A binder for this site on an IPExxxVDY family protein from Flavobacteriaceae has to satisfy two kinds of chemistry at once. A target helix exposes aromatic side chains, while the neighbouring loops mix positive and negative charges, which are costly to take out of water unless they find partners. The starting binder is a 66-residue minibinder that meets the site mainly with its third and fourth helices.

Target sequence: MAKLILDTPIDIDFKLIGLNANLEPFKLAFLINQKLHLAFRRKEEDITLIHQGYKINFALYSYCDPKTECVLYFIQNKSKYIDQKPKFVASLFENEQEVMGKFLIESHKQCDYFIKIEDESKRFKTKKLSMQLNEIPQIVSAYEIATETLKSPENLTFE

Starting binder sequence: MMSIEELVKKVKKILEDNPEEVAEELASMIVENFSDEVISEVMSKLNPKQRKKFERFLQDYFQKNQ

The two are predicted to dock like this:
């Protein structure tokens, strides 16, 4: 079998929360920061995928918790932007819908955003965070994702 | 009154040519006067560097105006 151990070399040592919320990333980051006393900040880098020659960007925010030294990322799952400089206007119009709406994690298209938790101690209280997120009225749902169910976990192993 | 294309052109020029204080005033004006749908459309027409810079200014605006 060609895929017997393809994902085994990738050690997944982070926790993941999926979020459903119909807000711009900067507004949702603000609400999370305000309500949960975090400080997510827009990073200089995006997460980037290459699809059919198009460069597709996903927004990335980060926060290092000074108390636990855990690193948290707030990550967009749905592409709203095409980063390719278009020179074929007709081709761009024909392909724009195919490229727009591209997902960072295709196995979890229902998620608008993720929060990725890097915690070497494995003591970060991920369930508490998801419960607090669910108390924010603008968040429809927040839930832990079993990371072994991800089909493209390498897309979340940036930096 | 102002079209999306005119707004995008203004945003791009200010992000390229102006000090951070002027860009913050632009971000404030945009958030106070335009819907999220308009803001999203403006961002979709920015390159990644411009979009990230604009997003940071929008974050700062909300922080200041709590």

However plausible, the structures and binding effects described here are all computed rather than measured. Each step alters the best design so far and is compared with it.

The first step, P48G with K52R, counts as a gain in predicted binding. Both positions lie in binder helix 4. Where Pro48 rests against target Asp83, glycine offers it a backbone hydrogen bond. Arg52 keeps the lysine's contacts with target Arg42 and Glu44, extends to Glu45, and forms salt bridges with Asp46 and Asp83. Its broad guanidinium group plausibly suits this acidic patch, although the effects of the two changes cannot be separated. Both are carried forward.

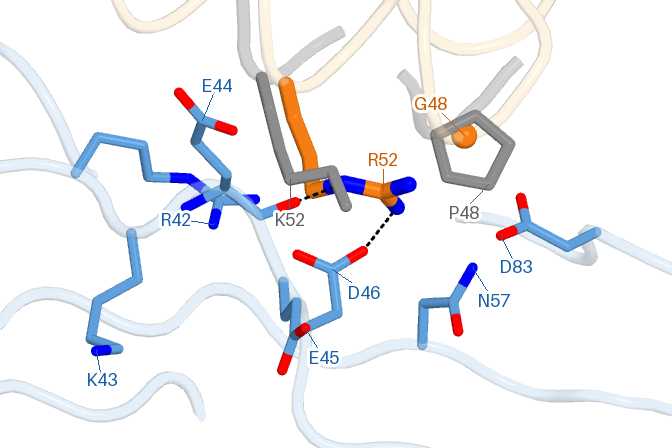
P48G and K52R near target Glu44, Asp46 and Asp83, with old side chains in gray, new ones in orange and target residues in blue. Only one of the repeated predictions is pictured each time, with dashes for its possible hydrogen bonds; a bond that most other predictions lack is treated as absent in the text.

In the E55M variant, predicted recognition of the target is far poorer. Binder Glu55, in helix 4, forms a salt bridge with target Arg42 and a hydrogen bond with Tyr61. Methionine lacks the carboxylate behind both, which may explain the loss, but the variant cannot be placed reliably on the target and its contacts are unknown. Glu55 stays.

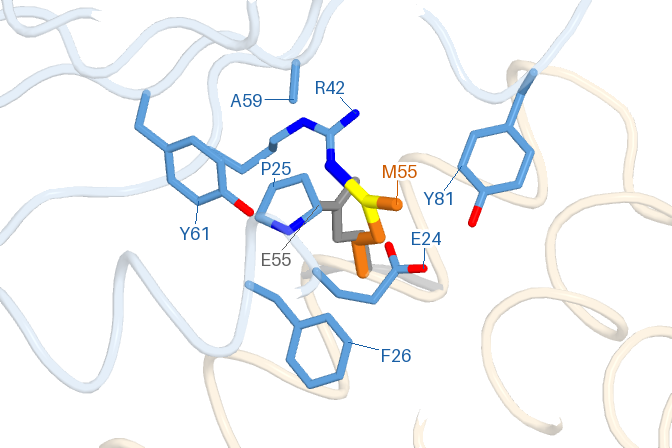
E55M with target Phe26, Arg42 and Tyr61.

The E55D variant is predicted to bind more strongly. Aspartate preserves the bonds to target Arg42 and Tyr61 and also lies against the tyrosine, suggesting that a shorter acid fits more snugly. Elsewhere, binder Ser40 gains contact with target Glu24, while binder Phe62 and Gln63 part from target Lys27 and Phe30, respectively. The change is kept.

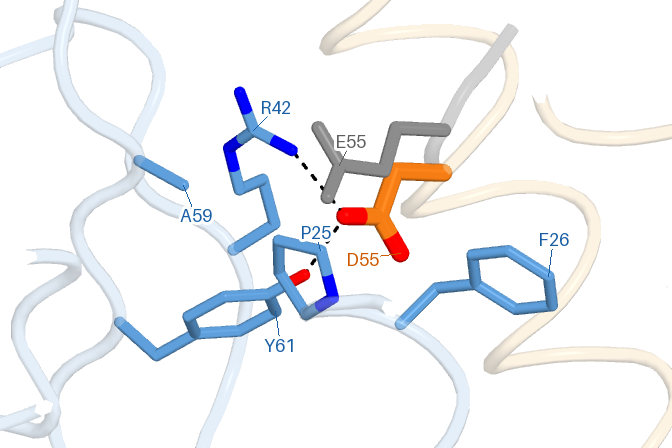
E55D beside target Pro25, Phe26, Arg42 and Tyr61.

Carrying I39F and S40G in helix 3, the binder forms a modelled interaction weaker than that of the best design so far. Phe39 touches target Glu24 as well as Phe26, but binder Met43 loses its own contact with Phe26. Glycine gives up the serine's hydrogen bonds to target Glu24 and Lys80 and may also destabilize the helix. Either change could be responsible, and neither is kept.

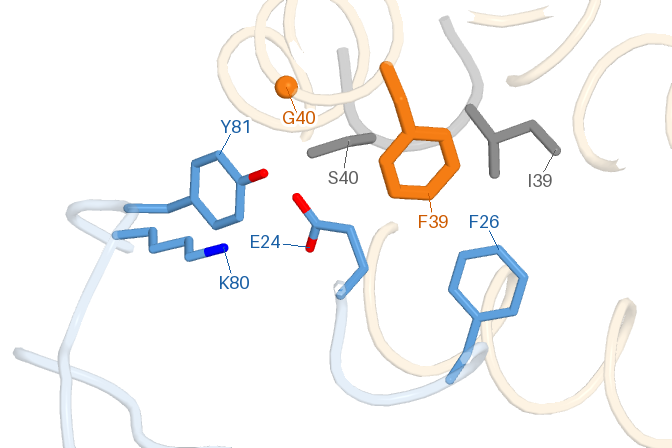
I39F and S40G with target Glu24, Phe26 and Lys80.

For R51H, the prediction is that binding deteriorates. In binder helix 4, histidine still lies against target Tyr81, as arginine does, and adds a hydrogen bond to target Arg42. Binder Ser44, however, loses contact with Tyr81, so poorer coverage of that ring may outweigh the new bond. Arg51 is retained.

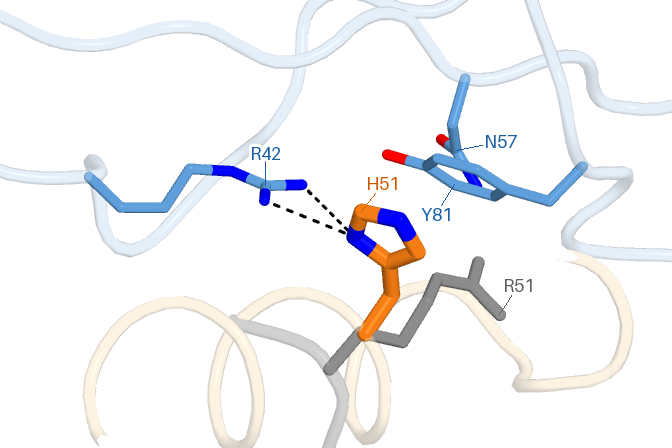
R51H among target Arg42, Asn57 and Tyr81.

With D55E and F62I present, the binder's hold on the target is expected to loosen. Glutamate keeps the salt bridge to target Arg42 but loses the aspartate's contacts with Tyr61. Near the end of helix 4, Ile62 touches target Phe26 and Phe30, where phenylalanine touches only Phe30. The result agrees with the earlier preference for Asp55, though isoleucine may contribute. Both changes are dropped.

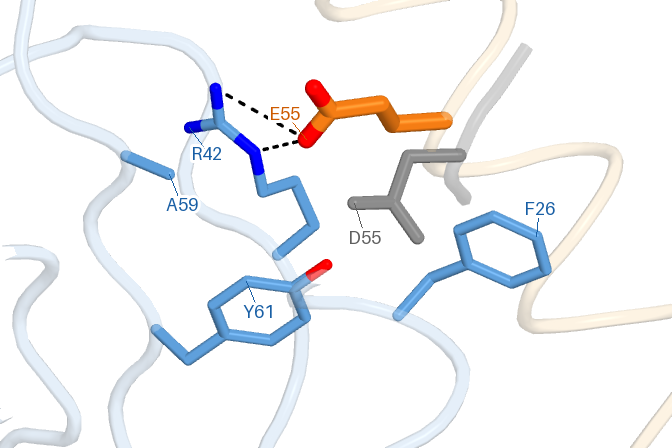
D55E with target Phe26, Arg42 and Tyr61.

D60E amounts to a large loss in predicted binding. Either acid at this helix 4 position forms a salt bridge with target Arg41, but with glutamate, binder Arg56 and Gln59 no longer lie against that arginine. The longer side chain may displace it, although the contacts hardly explain so large an effect. Asp60 stays.

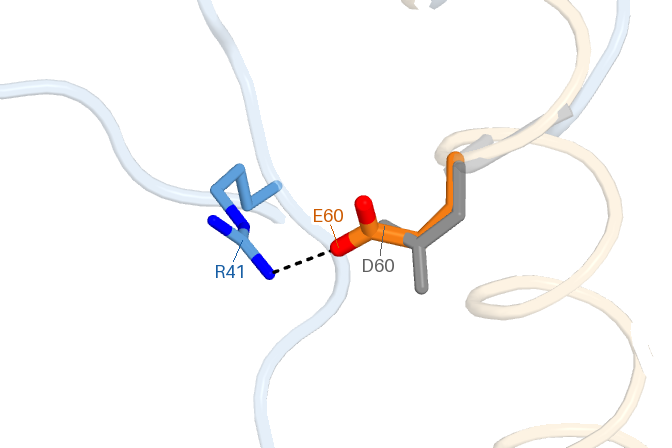
D60E beside target Arg41.

In the variant with I39L and S40Q, computed recognition of the target is poorer. Leucine meets target Phe26 much as isoleucine does. Glutamine remains against target Glu24 but lacks the serine's hydrogen bonds to Glu24 and Lys80. A small hydroxyl group may suit this part of helix 3, yet here, as with S40G, position 39 changes too. The pair is discarded.

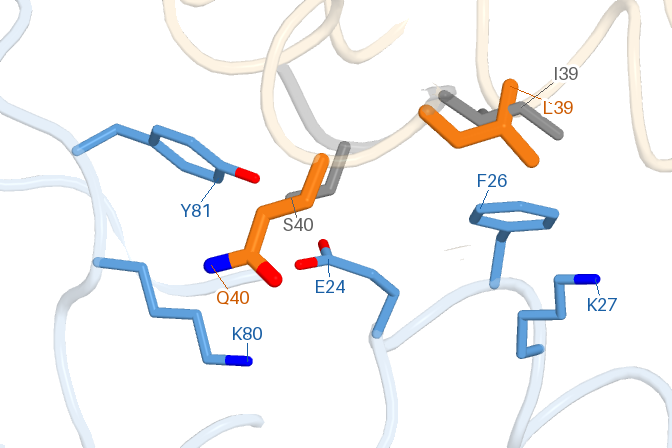
I39L and S40Q near target Glu24, Phe26 and Lys80.

The variant combining R52H and Q59T is predicted to bind much less strongly. His52 hydrogen-bonds to the target backbone at Lys43 and Glu44 but loses the arginine's contacts with Glu45 and Asp46, including the salt bridge. Thr59 still touches target Tyr61, without the glutamine's hydrogen bonds to the backbone of Phe40 and Arg42. Shortening both side chains seems to weaken the modelled grip of helix 4 on this loop, and neither change is kept.

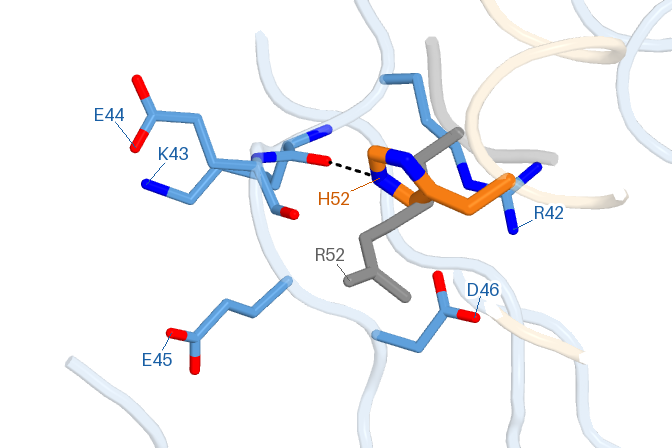
R52H along the target loop from Arg42 to Asp46.

Carrying S40W and R52A, the binder is predicted to engage the target more weakly than the best design so far. Tryptophan leans on target Lys80 in place of the serine's hydrogen bonds. Alanine still touches target Arg42 and Glu44 but cannot reach Glu45 or Asp46. A new salt bridge from binder Arg56 to target Glu44 apparently does not make up for these losses, and both changes are set aside.

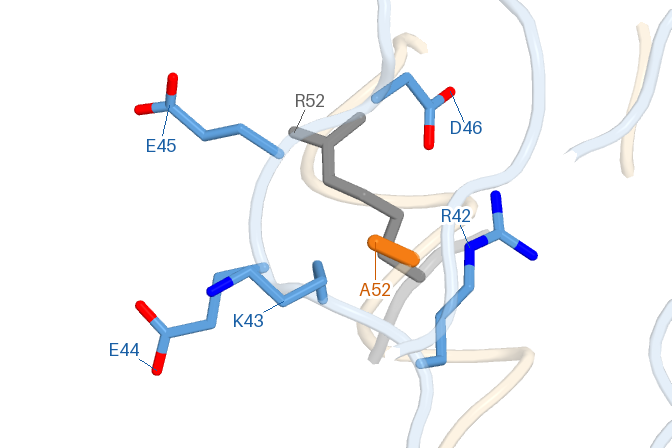
R52A with target Arg42, Glu44, Glu45 and Asp46.

For Q59F, the computed result is that binding improves greatly. In the middle of binder helix 4, glutamine hydrogen-bonds to the target backbone at Phe40 and Arg42. Phenylalanine gives up those bonds, stays against target Arg41 and Tyr61, and reaches Phe26, Ala29 and Phe30. Burying a ring among these nonpolar groups likely repays more than the polar bonds are worth. Binder Asp55 also gains a hydrogen bond to the backbone of target Phe26, while binder Arg52 loses its salt bridge to Asp46. Phe59 is carried forward.

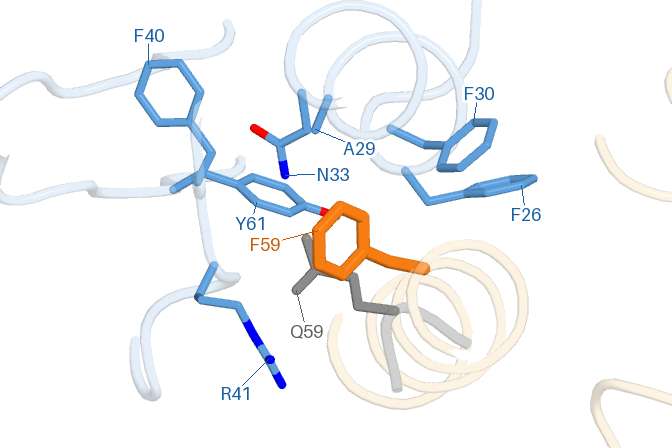
Q59F among target Phe26, Ala29, Phe30, Arg41 and Tyr61.

Provided V22K and F62L are present, the binder's hold is expected to tighten. Position 22, in binder helix 2, makes no lasting contact with the target as either valine or lysine. Leu62 covers target Phe26 and Phe30, as phenylalanine does. Leucine might fit more easily beside binder Phe59, or lysine might benefit the fold, but the contacts do not explain the gain. Both changes are kept.

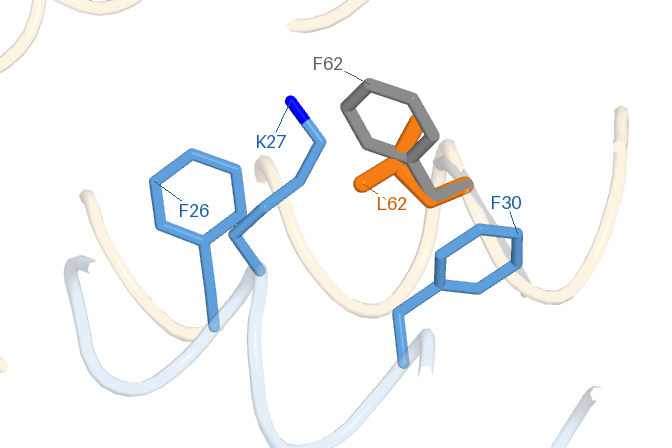
F62L with target Phe26, Lys27 and Phe30.

D55L with F59Y rates as a severe loss in predicted binding, and no dependable arrangement of the complex emerges. Leucine removes the carboxylate that links binder Asp55 to target Arg42, Tyr61 and the Phe26 backbone. Tyrosine adds a hydroxyl to a ring in largely nonpolar surroundings. The resemblance to E55M points toward the missing acid, without clearing the tyrosine. Neither change is adopted.

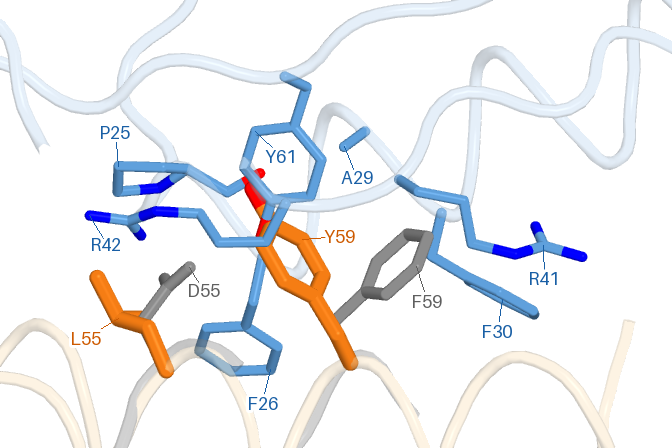
D55L and F59Y, laid onto the earlier design's pose, with target Phe26, Phe30, Arg42 and Tyr61.

In the D36N variant, predicted recognition of the target is essentially intact. Binder Asp36, in helix 3, forms a salt bridge with target Lys27, whereas asparagine only grazes Leu23 and Lys27. Contacts from binder Ser44 to target Tyr81 and from binder Gly48 to target Asp83 also lapse. The salt bridge thus appears to add little, perhaps because water competes for it. With no gain, Asp36 stays.

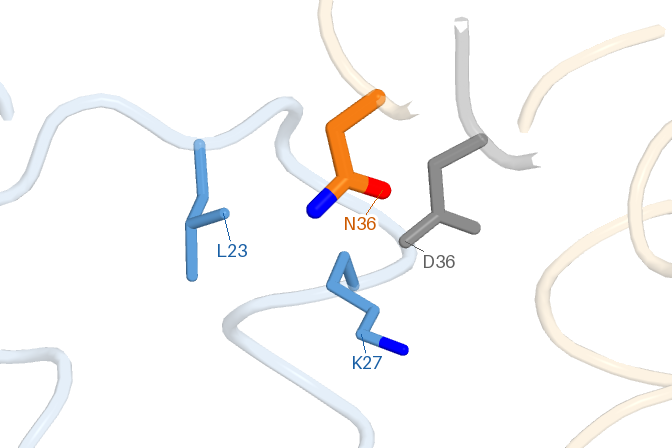
D36N near target Leu23 and Lys27.

The variant with M43Y and R52N is expected to bind less strongly. In helix 3, tyrosine meets the same target residues as methionine, Glu24 and Phe26. Asn52 hydrogen-bonds to target Asp46 and the loop backbone but no longer lies along Glu44 and Glu45. The arginine's length and charge may matter more than added hydrogen bonds, though the bulk of tyrosine could also be a cost. Both changes are dropped.

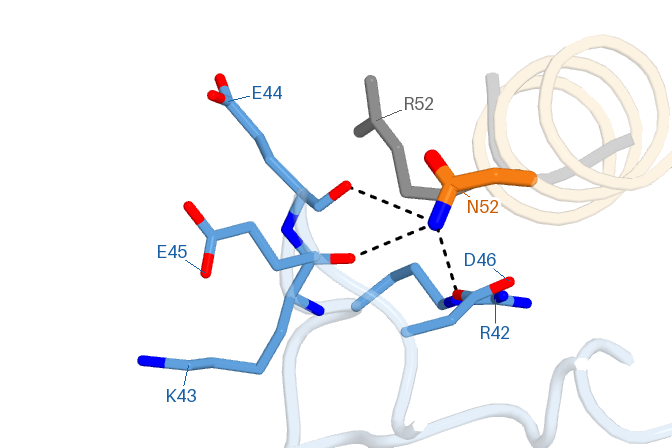
R52N beside target Lys43, Glu44 and Asp46.

Carrying L58Y, the binder forms a modelled interaction far weaker than that of the best design so far. Both side chains reach target Phe26 from helix 4, and binder Arg52 merely trades packing against target Glu44 for a salt bridge with Asp46. These contacts do not account for the size of the loss. A larger, hydroxyl-bearing ring may crowd the interface or the binder's own core. Leu58 is retained.

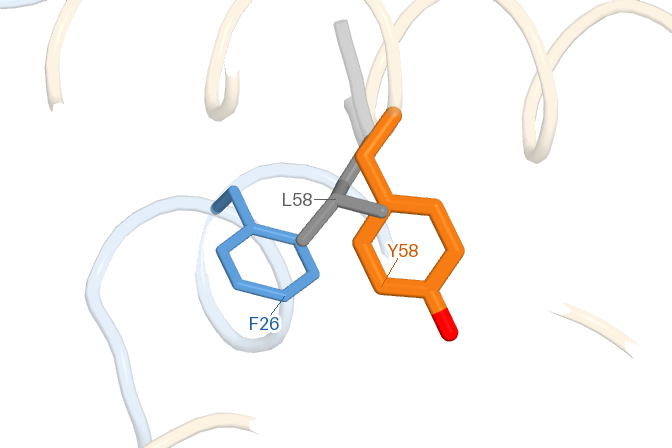
L58Y beside target Phe26.

For D55G with L62I, the prediction is that binding deteriorates. Glycine loses the aspartate's salt bridge and hydrogen bonds, leaving only faint contact with target Phe26, Arg42 and Tyr61. Ile62 keeps the leucine's contacts with target Phe26 and Phe30. The missing acid is the likelier cause, but isoleucine is not tested alone. Neither change is kept.

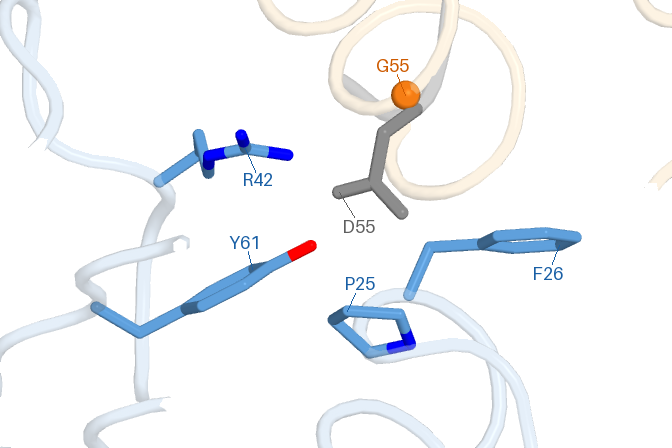
D55G with target Pro25, Phe26, Arg42 and Tyr61.

With G48Y and F59I present, the binder's hold is expected to loosen. Tyr48 keeps the backbone hydrogen bond to target Asp83, touches Asn57 and bonds to Asp46, from which binder Arg52 withdraws. Ile59 still meets target Phe26, Ala29 and Phe30 but, unlike phenylalanine, misses Tyr61. Incomplete filling of that pocket and competition for Asp46 are both possible causes. The pair is discarded.

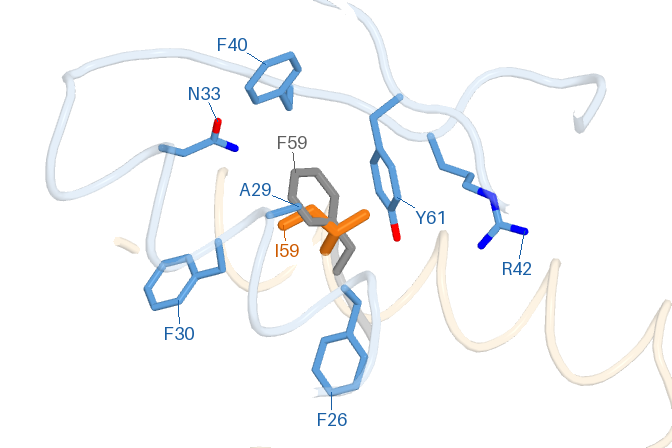
F59I among target Phe26, Ala29, Phe30 and Tyr61.

D36Q with M43K counts as a loss in predicted binding. In binder helix 3, Gln36 exchanges the aspartate's salt bridge with target Lys27 for hydrogen bonds to the target backbone at Asn22 and Glu24. Binder Lys43 forms a salt bridge with target Glu24 and touches Tyr81, but gives up the methionine's contact with Phe26. Binder Asp55 also loses its hydrogen bond to the backbone of target Phe26 and comes close to the like charge of Glu24. Uncovering the ring and disturbing this acid may cost more than the new polar contacts return. The two effects cannot be assigned to either change alone, and both changes are dropped.

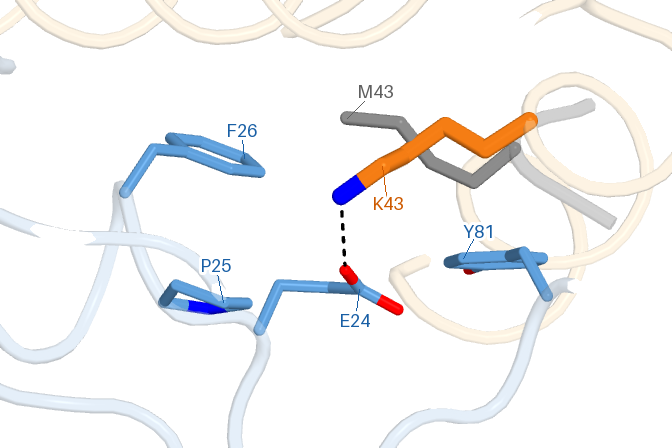
M43K with target Glu24, Pro25, Phe26 and Tyr81.

The best design overall carries V22K, P48G, K52R, E55D, Q59F and F62L. It is predicted to bind far better than the starting design, and its interface is modelled with confidence.

Final binder sequence: MMSIEELVKKVKKILEDNPEEKAEELASMIVENFSDEVISEVMSKLNGKQRRKFDRFLFDYLQKNQ

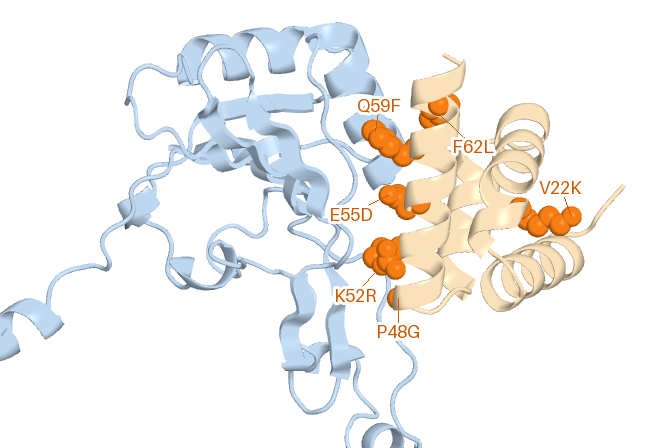
The whole final complex, with the target in pale blue, the binder in pale orange and the side chains that differ from the start as orange spheres.

The predictions favor a binder whose fourth helix sets a nonpolar patch beside a precisely placed acid. At binder position 59, they favor phenylalanine, spanning target Phe26, Ala29, Phe30 and Tyr61. Binder Leu58 and Leu62, helped by Ile39 and Met43 from helix 3, complete the cover over target Phe26. At binder position 55, they favor aspartate over glutamate, with the short acid joining target Arg42, Tyr61 and the Phe26 backbone.

Around this centre, the preferences rest mostly on paired changes and are less certain. They point to a long, positive arginine at binder position 52 along the target's acidic loop, glycine at 48 with its backbone toward target Asp83, and serine at 40 beside target Glu24. A single change supports arginine over histidine at binder position 51, against target Tyr81, while the charge at position 36 appears dispensable.

The predictions argue against removing the acid at binder position 55, shortening Arg52, enlarging Leu58 to tyrosine, or lengthening Asp60 to glutamate, the last tested only before Phe59 is in place. They also give no general reward for extra hydrogen bonds: where the target presents its aromatic pocket, a well-fitted nonpolar ring is favored over a polar side chain.